Interviewer: What surface does this 71-residue minibinder cover on its target, a polyketide cyclase from Actinomycetes?

Target: MANRERIESSIEIDAPPAQVWKVVSDLEGMGRRSPQCRKMIVRGGEVKRGTRTININRQGWKVWPTRSYVKVFEPERTLALKIAENGTVWTYDLEPTPTGTRLTEARTAPDGVAAISNTLTKYVLGGTDNFERGLQAGIEETLQKIKAEVEGR

Starting binder: DIKSKAKKAKAEMLYELYELDPERNGGNISPKEYRLFMALKWLEAILGDADDEDSFEDFLIMFKAIKEEVQ

Predicted starting complex, target first:
Amino acid sequence: MANRERIESSIEIDAPPAQVWKVVSDLEGMGRRSPQCRKMIVRGGEVKRGTRTININRQGWKVWPTRSYVKVFEPERTLALKIAENGTVWTYDLEPTPTGTRLTEARTAPDGVAAISNTLTKYVLGGTDNFERGLQAGIEETLQKIKAEVEGR
Amino acid sequence: DIKSKAKKAKAEMLYELYELDPERNGGNISPKEYRLFMALKWLEAILGDADDEDSFEDFLIMFKAIKEEVQ
């Protein structure tokens, strides 16, 4: 329970994958969409496989920085970001549907959550269980905001 | 010169950590000050000892962004 392997949710968006992709791949816009990722700063210019980001995260009163890189960049299909500090992978998968796109946001921890992250959680964030419970709600809110932005709402 | 800028910023961070430390202040710091203290403790843990070129610029960006977020 403290280390859930995969946390995911999906949403139906009334737009073709190309339009959804423009919003999903706009990484610096993530602060408008994610309740926990307050700022994502793209290092360098173009967003592509290998692009690095600096992230400022917030949950309640807690603020903490992380770094990520673009692990998968398959336009209109898949974007994946790997978080350097805890080894988790955040994935956005686009699937065309008859009326638009099914967008799935998932977090996986292929090597478990890093030990240093657990230590900092005890000192700074108050325990892994509290942090993990917020992730599901954050995924769902992010998906709803991506949908709203794509659909012009 | 990015290395010297990062070393100066790291010294500034360590000074702020000392000044804001709740134990040193008897718990007498504001919620905003405590939030800054905790974010800087996190930054110290991930990049405080890093000594490679990429880490210097990352530190400077993170340090600035943390201060902006906790304002």

Designer: Its second and third helices lie mainly across strands where hydrophobic side chains sit among arginines and lysines. Every structure and binding effect discussed here is predicted, and none is measured.

Interviewer: The starting binder is our baseline, and each replacement is made in the baseline of the moment. In helix 3, I66 rests on the target's P65. What is the expected outcome of I66->P?

Designer: Probably greatly diminished binding. The variant has no reliable predicted placement. Proline lacks the backbone hydrogen a helix needs, so it may distort helix 3.

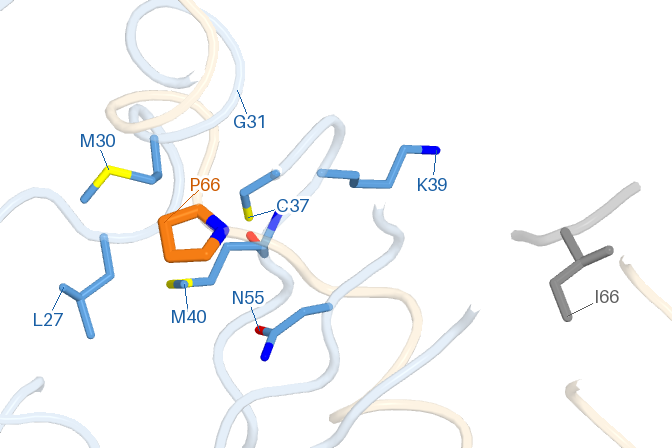
I66->P overlaid on the baseline pose near target C37, K39 and M40, with the old side chain gray, the new one orange and target residues blue. Each close-up shows one of several predicted models, with close polar atoms joined by dashes; a bond that most other predictions lack is treated as absent in the text.

Interviewer: In helix 2, F37 grazes the target's Y123. Does binding get worse or better with F37->M?

Designer: Most likely neither. Methionine finds no lasting contact, and binder R35 leaves target V63. The ring apparently contributes little.

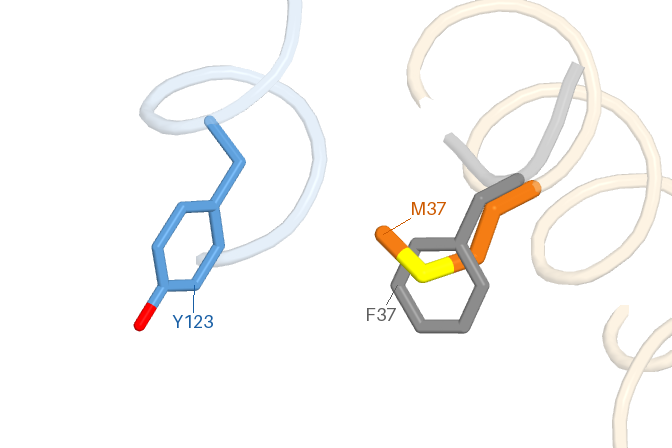
F37->M beside target Y123.

Interviewer: K41, in the same helix, has no stable target contact. Is K41->M worse at binding than the baseline?

Designer: Yes, it's predicted to be worse. Methionine only brushes target Y123. Binder R35 again leaves target V63, but that was harmless in the previous round, so the contacts don't explain the decline.

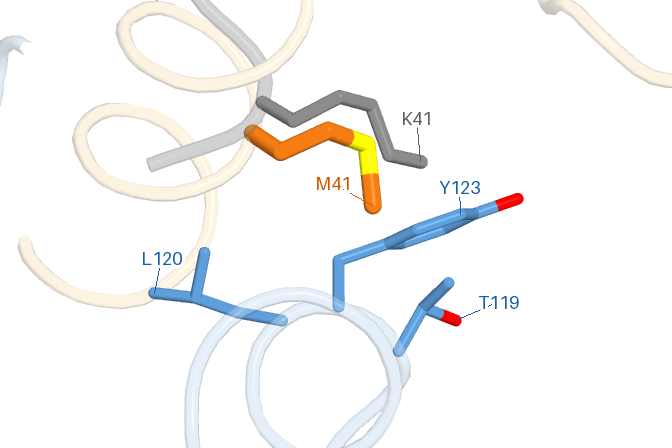
K41->M with target T119, L120 and Y123.

Interviewer: E69, in helix 3, lies against the target's R38, I56 and V63 and forms salt bridges with its R38 and R58. Would E69->Y make a stronger or weaker candidate?

Designer: Weaker, the prediction suggests. Tyrosine touches all those residues and hydrogen-bonds to target R38, but the salt bridges vanish, as does the one from binder D58 to target R52. Packing seems a poor substitute for negative charge here.

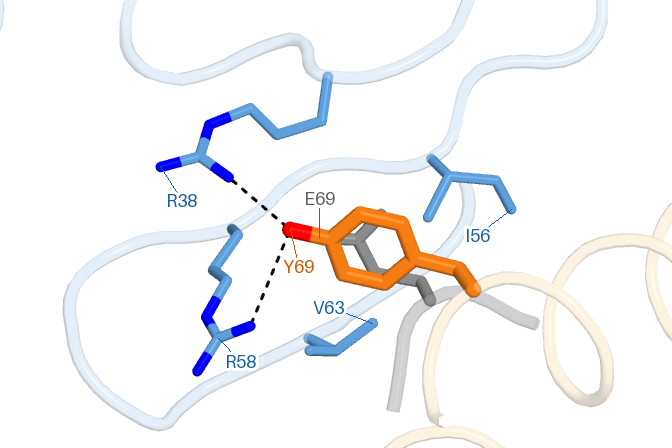
E69->Y among target R38, I56, R58 and V63.

Interviewer: From that same salt-bridged glutamate, what is expected of E69->P?

Designer: Probably diminished binding. Proline makes only a backbone hydrogen bond to target R38. Binder R35 and A39 leave target V63, though binder L43 and E68 gain contacts. Lost charge is again a likely cause, perhaps with helix strain.

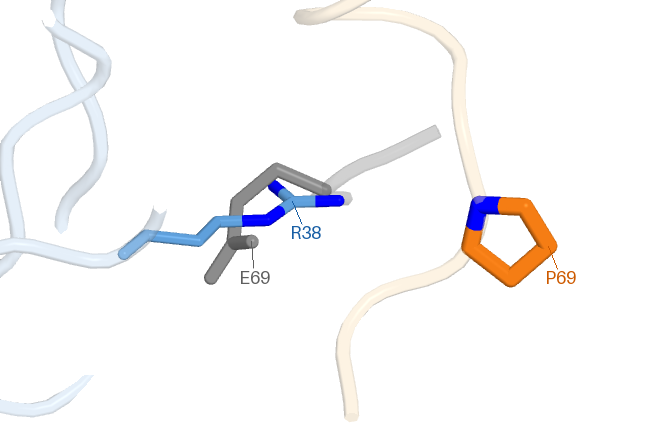
E69->P near target R38, with the earlier binder overlaid on the new pose.

Interviewer: A45, in helix 2, just reaches the target's I116 and L120. Does A45->K help or hurt binding?

Designer: Most likely neither. Lysine holds no steady contact, while binder W42 gains one with target E85. This position seems peripheral enough to accept a long, charged side chain.

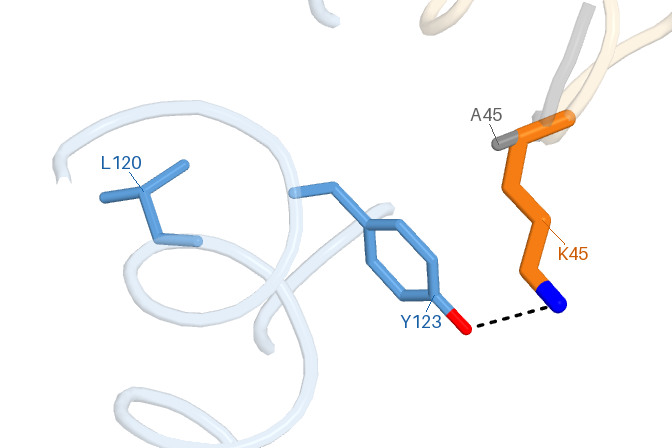
A45->K near target L120 and Y123.

Interviewer: A39, also in helix 2, sits on the target's V63. Is A39->V worse than the baseline?

Designer: No, they're predicted to be comparable. Valine keeps that contact, binder M62 gains target T66, and binder R35 loses target V63. Either small hydrophobic residue appears sufficient.

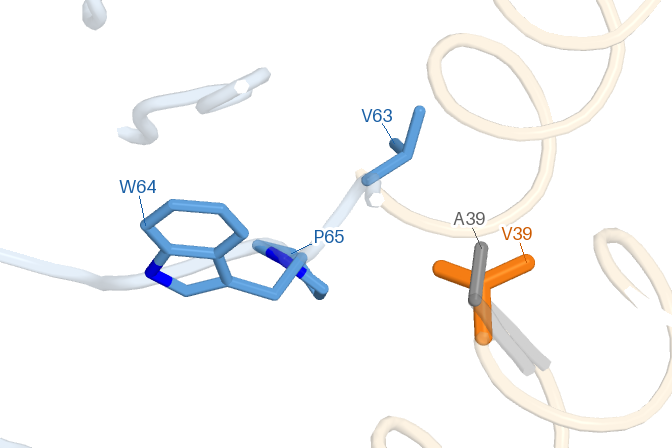
A39->V with target V63, W64 and P65.

Interviewer: W42, in helix 2, presses against the target's W64, P65, L120 and V124 and hydrogen-bonds to that proline's backbone. Would W42->A be stronger or weaker?

Designer: Stronger, by the prediction, and it becomes the baseline. Alanine retains only the contact with target W64, so the contacts don't explain the gain. Possibly the bulky tryptophan crowds this patch, and a small, helix-favoring residue settles more easily.

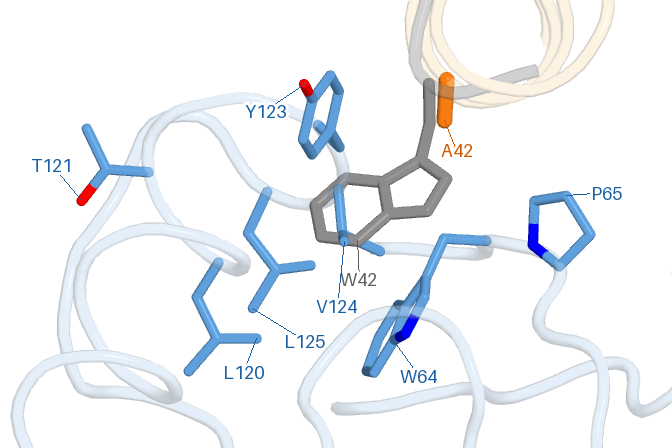
W42->A with target W64, P65, L120, Y123 and V124.

Interviewer: On that baseline, R35 in helix 2 leans on the target's W61, close to its R58. What outcome is expected from R35->S?

Designer: Probably improved binding, so the baseline now carries W42->A + R35->S. Serine hydrogen-bonds to the backbone of target W61. Binder P31 now meets that tryptophan as binder M38 leaves it, and binder A42 trades target W64 for P65 and Y123. Binder D54 loses a salt bridge to target R52. Removing repulsion between arginines plausibly helps, though this can't be separated from the new hydrogen bond and repacking.

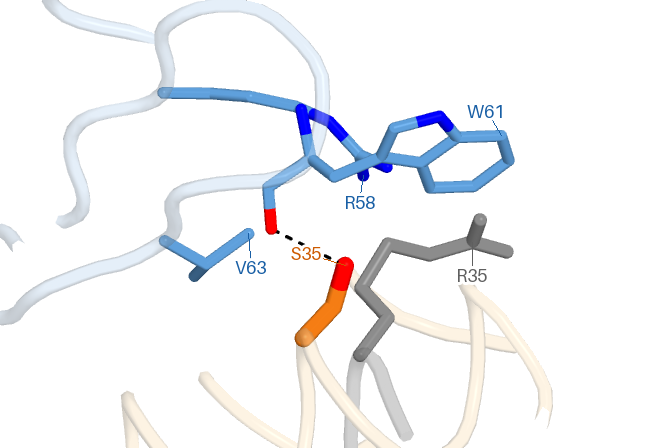
R35->S with target R58, W61 and V63.

Interviewer: A65, in helix 3, rests against the target's I56. Does binding get worse or better with A65->G?

Designer: Most likely neither. Glycine only skims that isoleucine, while binder E69 adds packing against target R58. The methyl group seems dispensable.

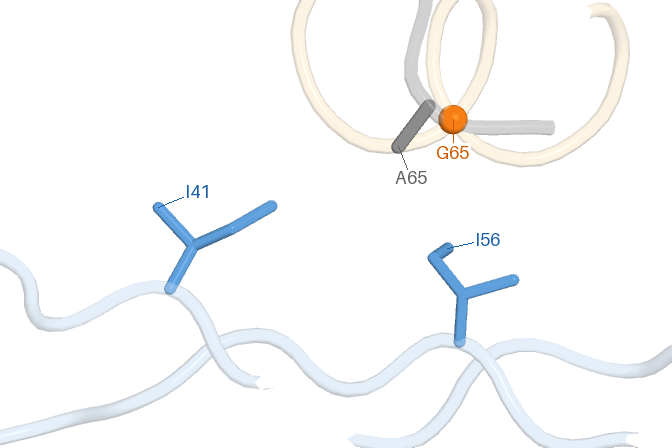
A65->G beside target I41 and I56.

Interviewer: P31, in helix 2, touches the target's W61. Does P31->A bind worse than the baseline?

Designer: No, they're comparable as modelled. Alanine has no persistent contact, and binder A42 loses target Y123, suggesting neither interaction is essential.

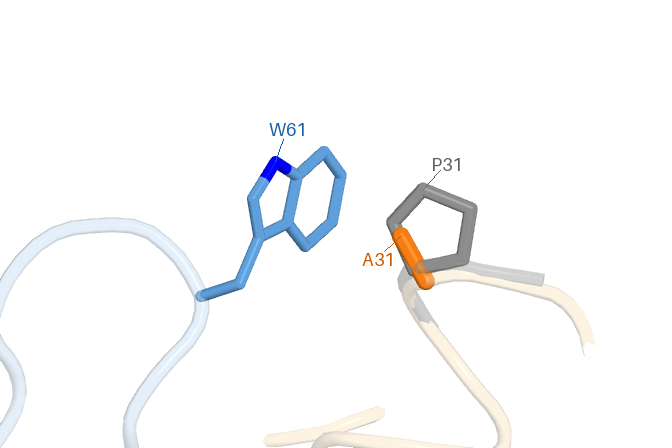
P31->A beside target W61.

Interviewer: Binder E69 keeps its packing and salt bridges here, and also has a backbone hydrogen bond with target R58. Would E69->K be a stronger or weaker candidate?

Designer: Weaker, in the prediction. Lysine lies against target K39 and I56, without the bridges or hydrogen bond, while binder A42 regains target W64. A positive charge probably suits this basic patch poorly. Tyrosine, proline and lysine all remove the carboxylate and all fare worse, which points to the charge pairing.

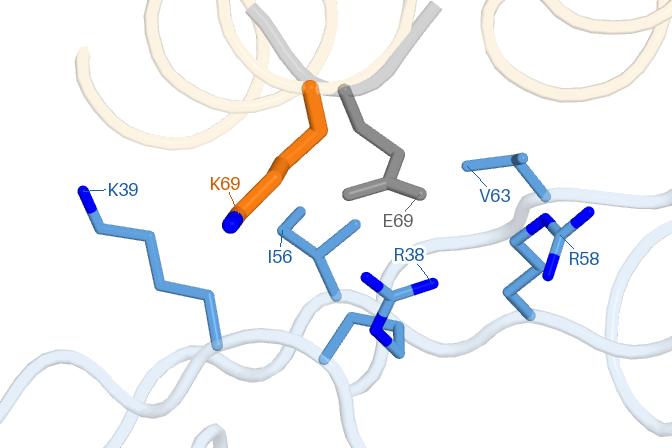
E69->K among target R38, K39, I56, R58 and V63.

Interviewer: I46, in helix 2, contacts the target's P65 and E85. What is the expected outcome of I46->L?

Designer: Probably unchanged binding. Leucine keeps both and adds target L120, while binder A42 slips off target P65. These similarly sized hydrophobic residues appear interchangeable.

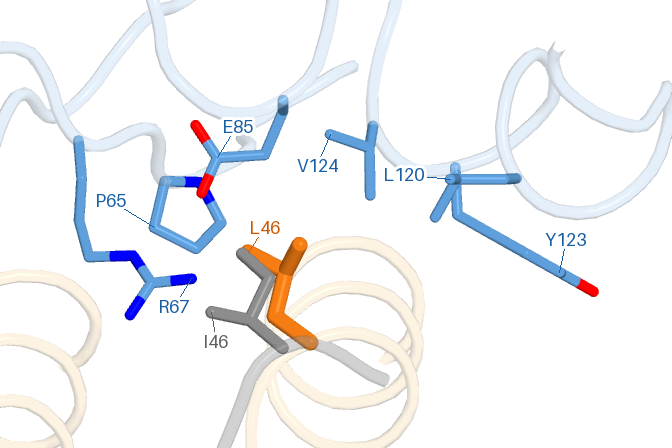
I46->L with target P65, E85 and L120.

Interviewer: D54, in helix 3, makes only glancing contact with the target's R43 and R52. Is binding better or worse with D54->Y?

Designer: Most likely neither. Tyrosine lies along target R52. The aspartate has no firm salt bridge in this baseline, which may be why its charge is expendable.

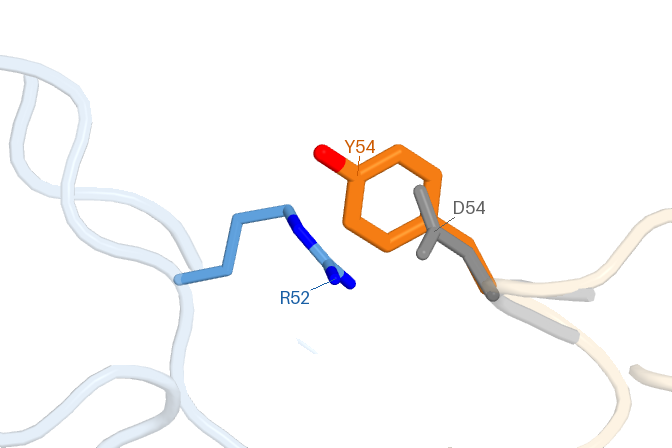
D54->Y beside target R52.

Interviewer: Back at binder A65, which sits on target I56, is A65->L worse than the baseline?

Designer: No, predicted binding is comparable. Leucine reaches target K39, I41 and I56, but binder I61 loses target I41, and binder E68 loses its salt bridge to target K39, among other shifts. Gains and losses may cancel. With glycine also tolerated, size seems to matter little here.

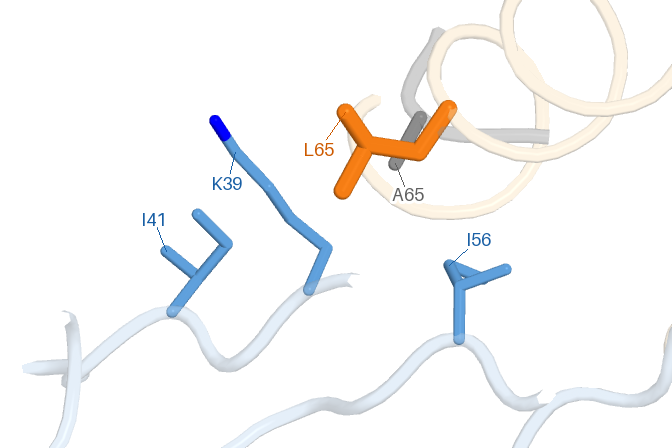
A65->L with target K39, I41 and I56.

Interviewer: Y34, in helix 2, lies against the target's W61. Would Y34->M be stronger or weaker?

Designer: Neither; it's modelled as equivalent. Methionine keeps the contact, binder M38 takes over from P31 against the same tryptophan, and binder A42 loses target Y123. An aromatic ring seems unnecessary for covering this spot.

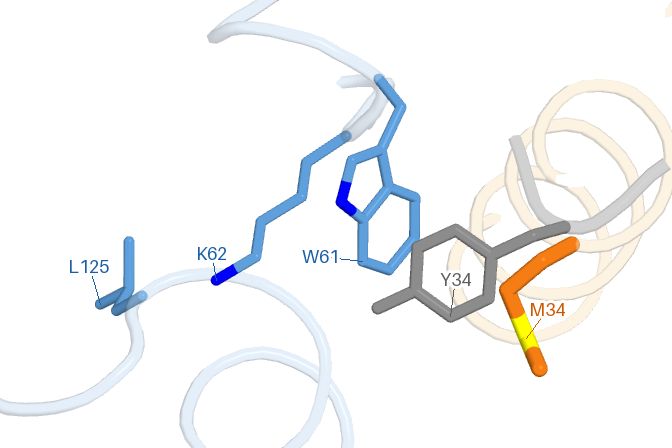
Y34->M with target W61, K62 and L125.

Interviewer: Which design comes out best overall?

Designer: The one carrying W42->A + R35->S, with a confidently modelled interface and far better predicted binding than the start.

Its sequence: DIKSKAKKAKAEMLYELYELDPERNGGNISPKEYSLFMALKALEAILGDADDEDSFEDFLIMFKAIKEEVQ

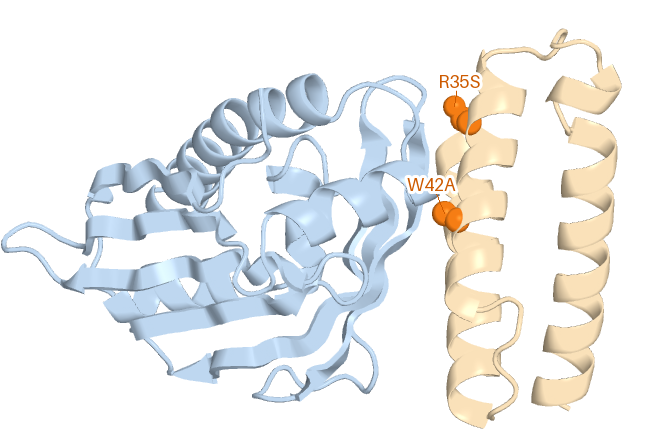
The final complex, with the target pale blue, the binder pale orange and the side chains from W42->A + R35->S as orange spheres.

Interviewer: So what does this target want from a binder?

Designer: The predictions favor acidic residues facing its positive charges. Binder E69, paired with target R38 and R58, has the strongest support. Binder E57, D58 and E68 form further salt bridges among target R43, R52 and K39, though none is tested by replacement.

Hydrophobic side chains cover the strands: binder I61 and M62 meet target I54, binder I46 and I66 meet target P65, and binder A39 and V70 meet target V63. In helix 2, the predictions prefer small residues at two sites, alanine over tryptophan at 42 and polar serine over arginine at 35.

Binder positions 31, 34, 37, 39, 45, 46, 54 and 65 tolerate the replacements tried without gaining from them. The predictions discourage proline at 66 or 69, methionine for lysine at 41, and positive charge near target R58. They also suggest that extra contacts alone are a poor guide to a better design.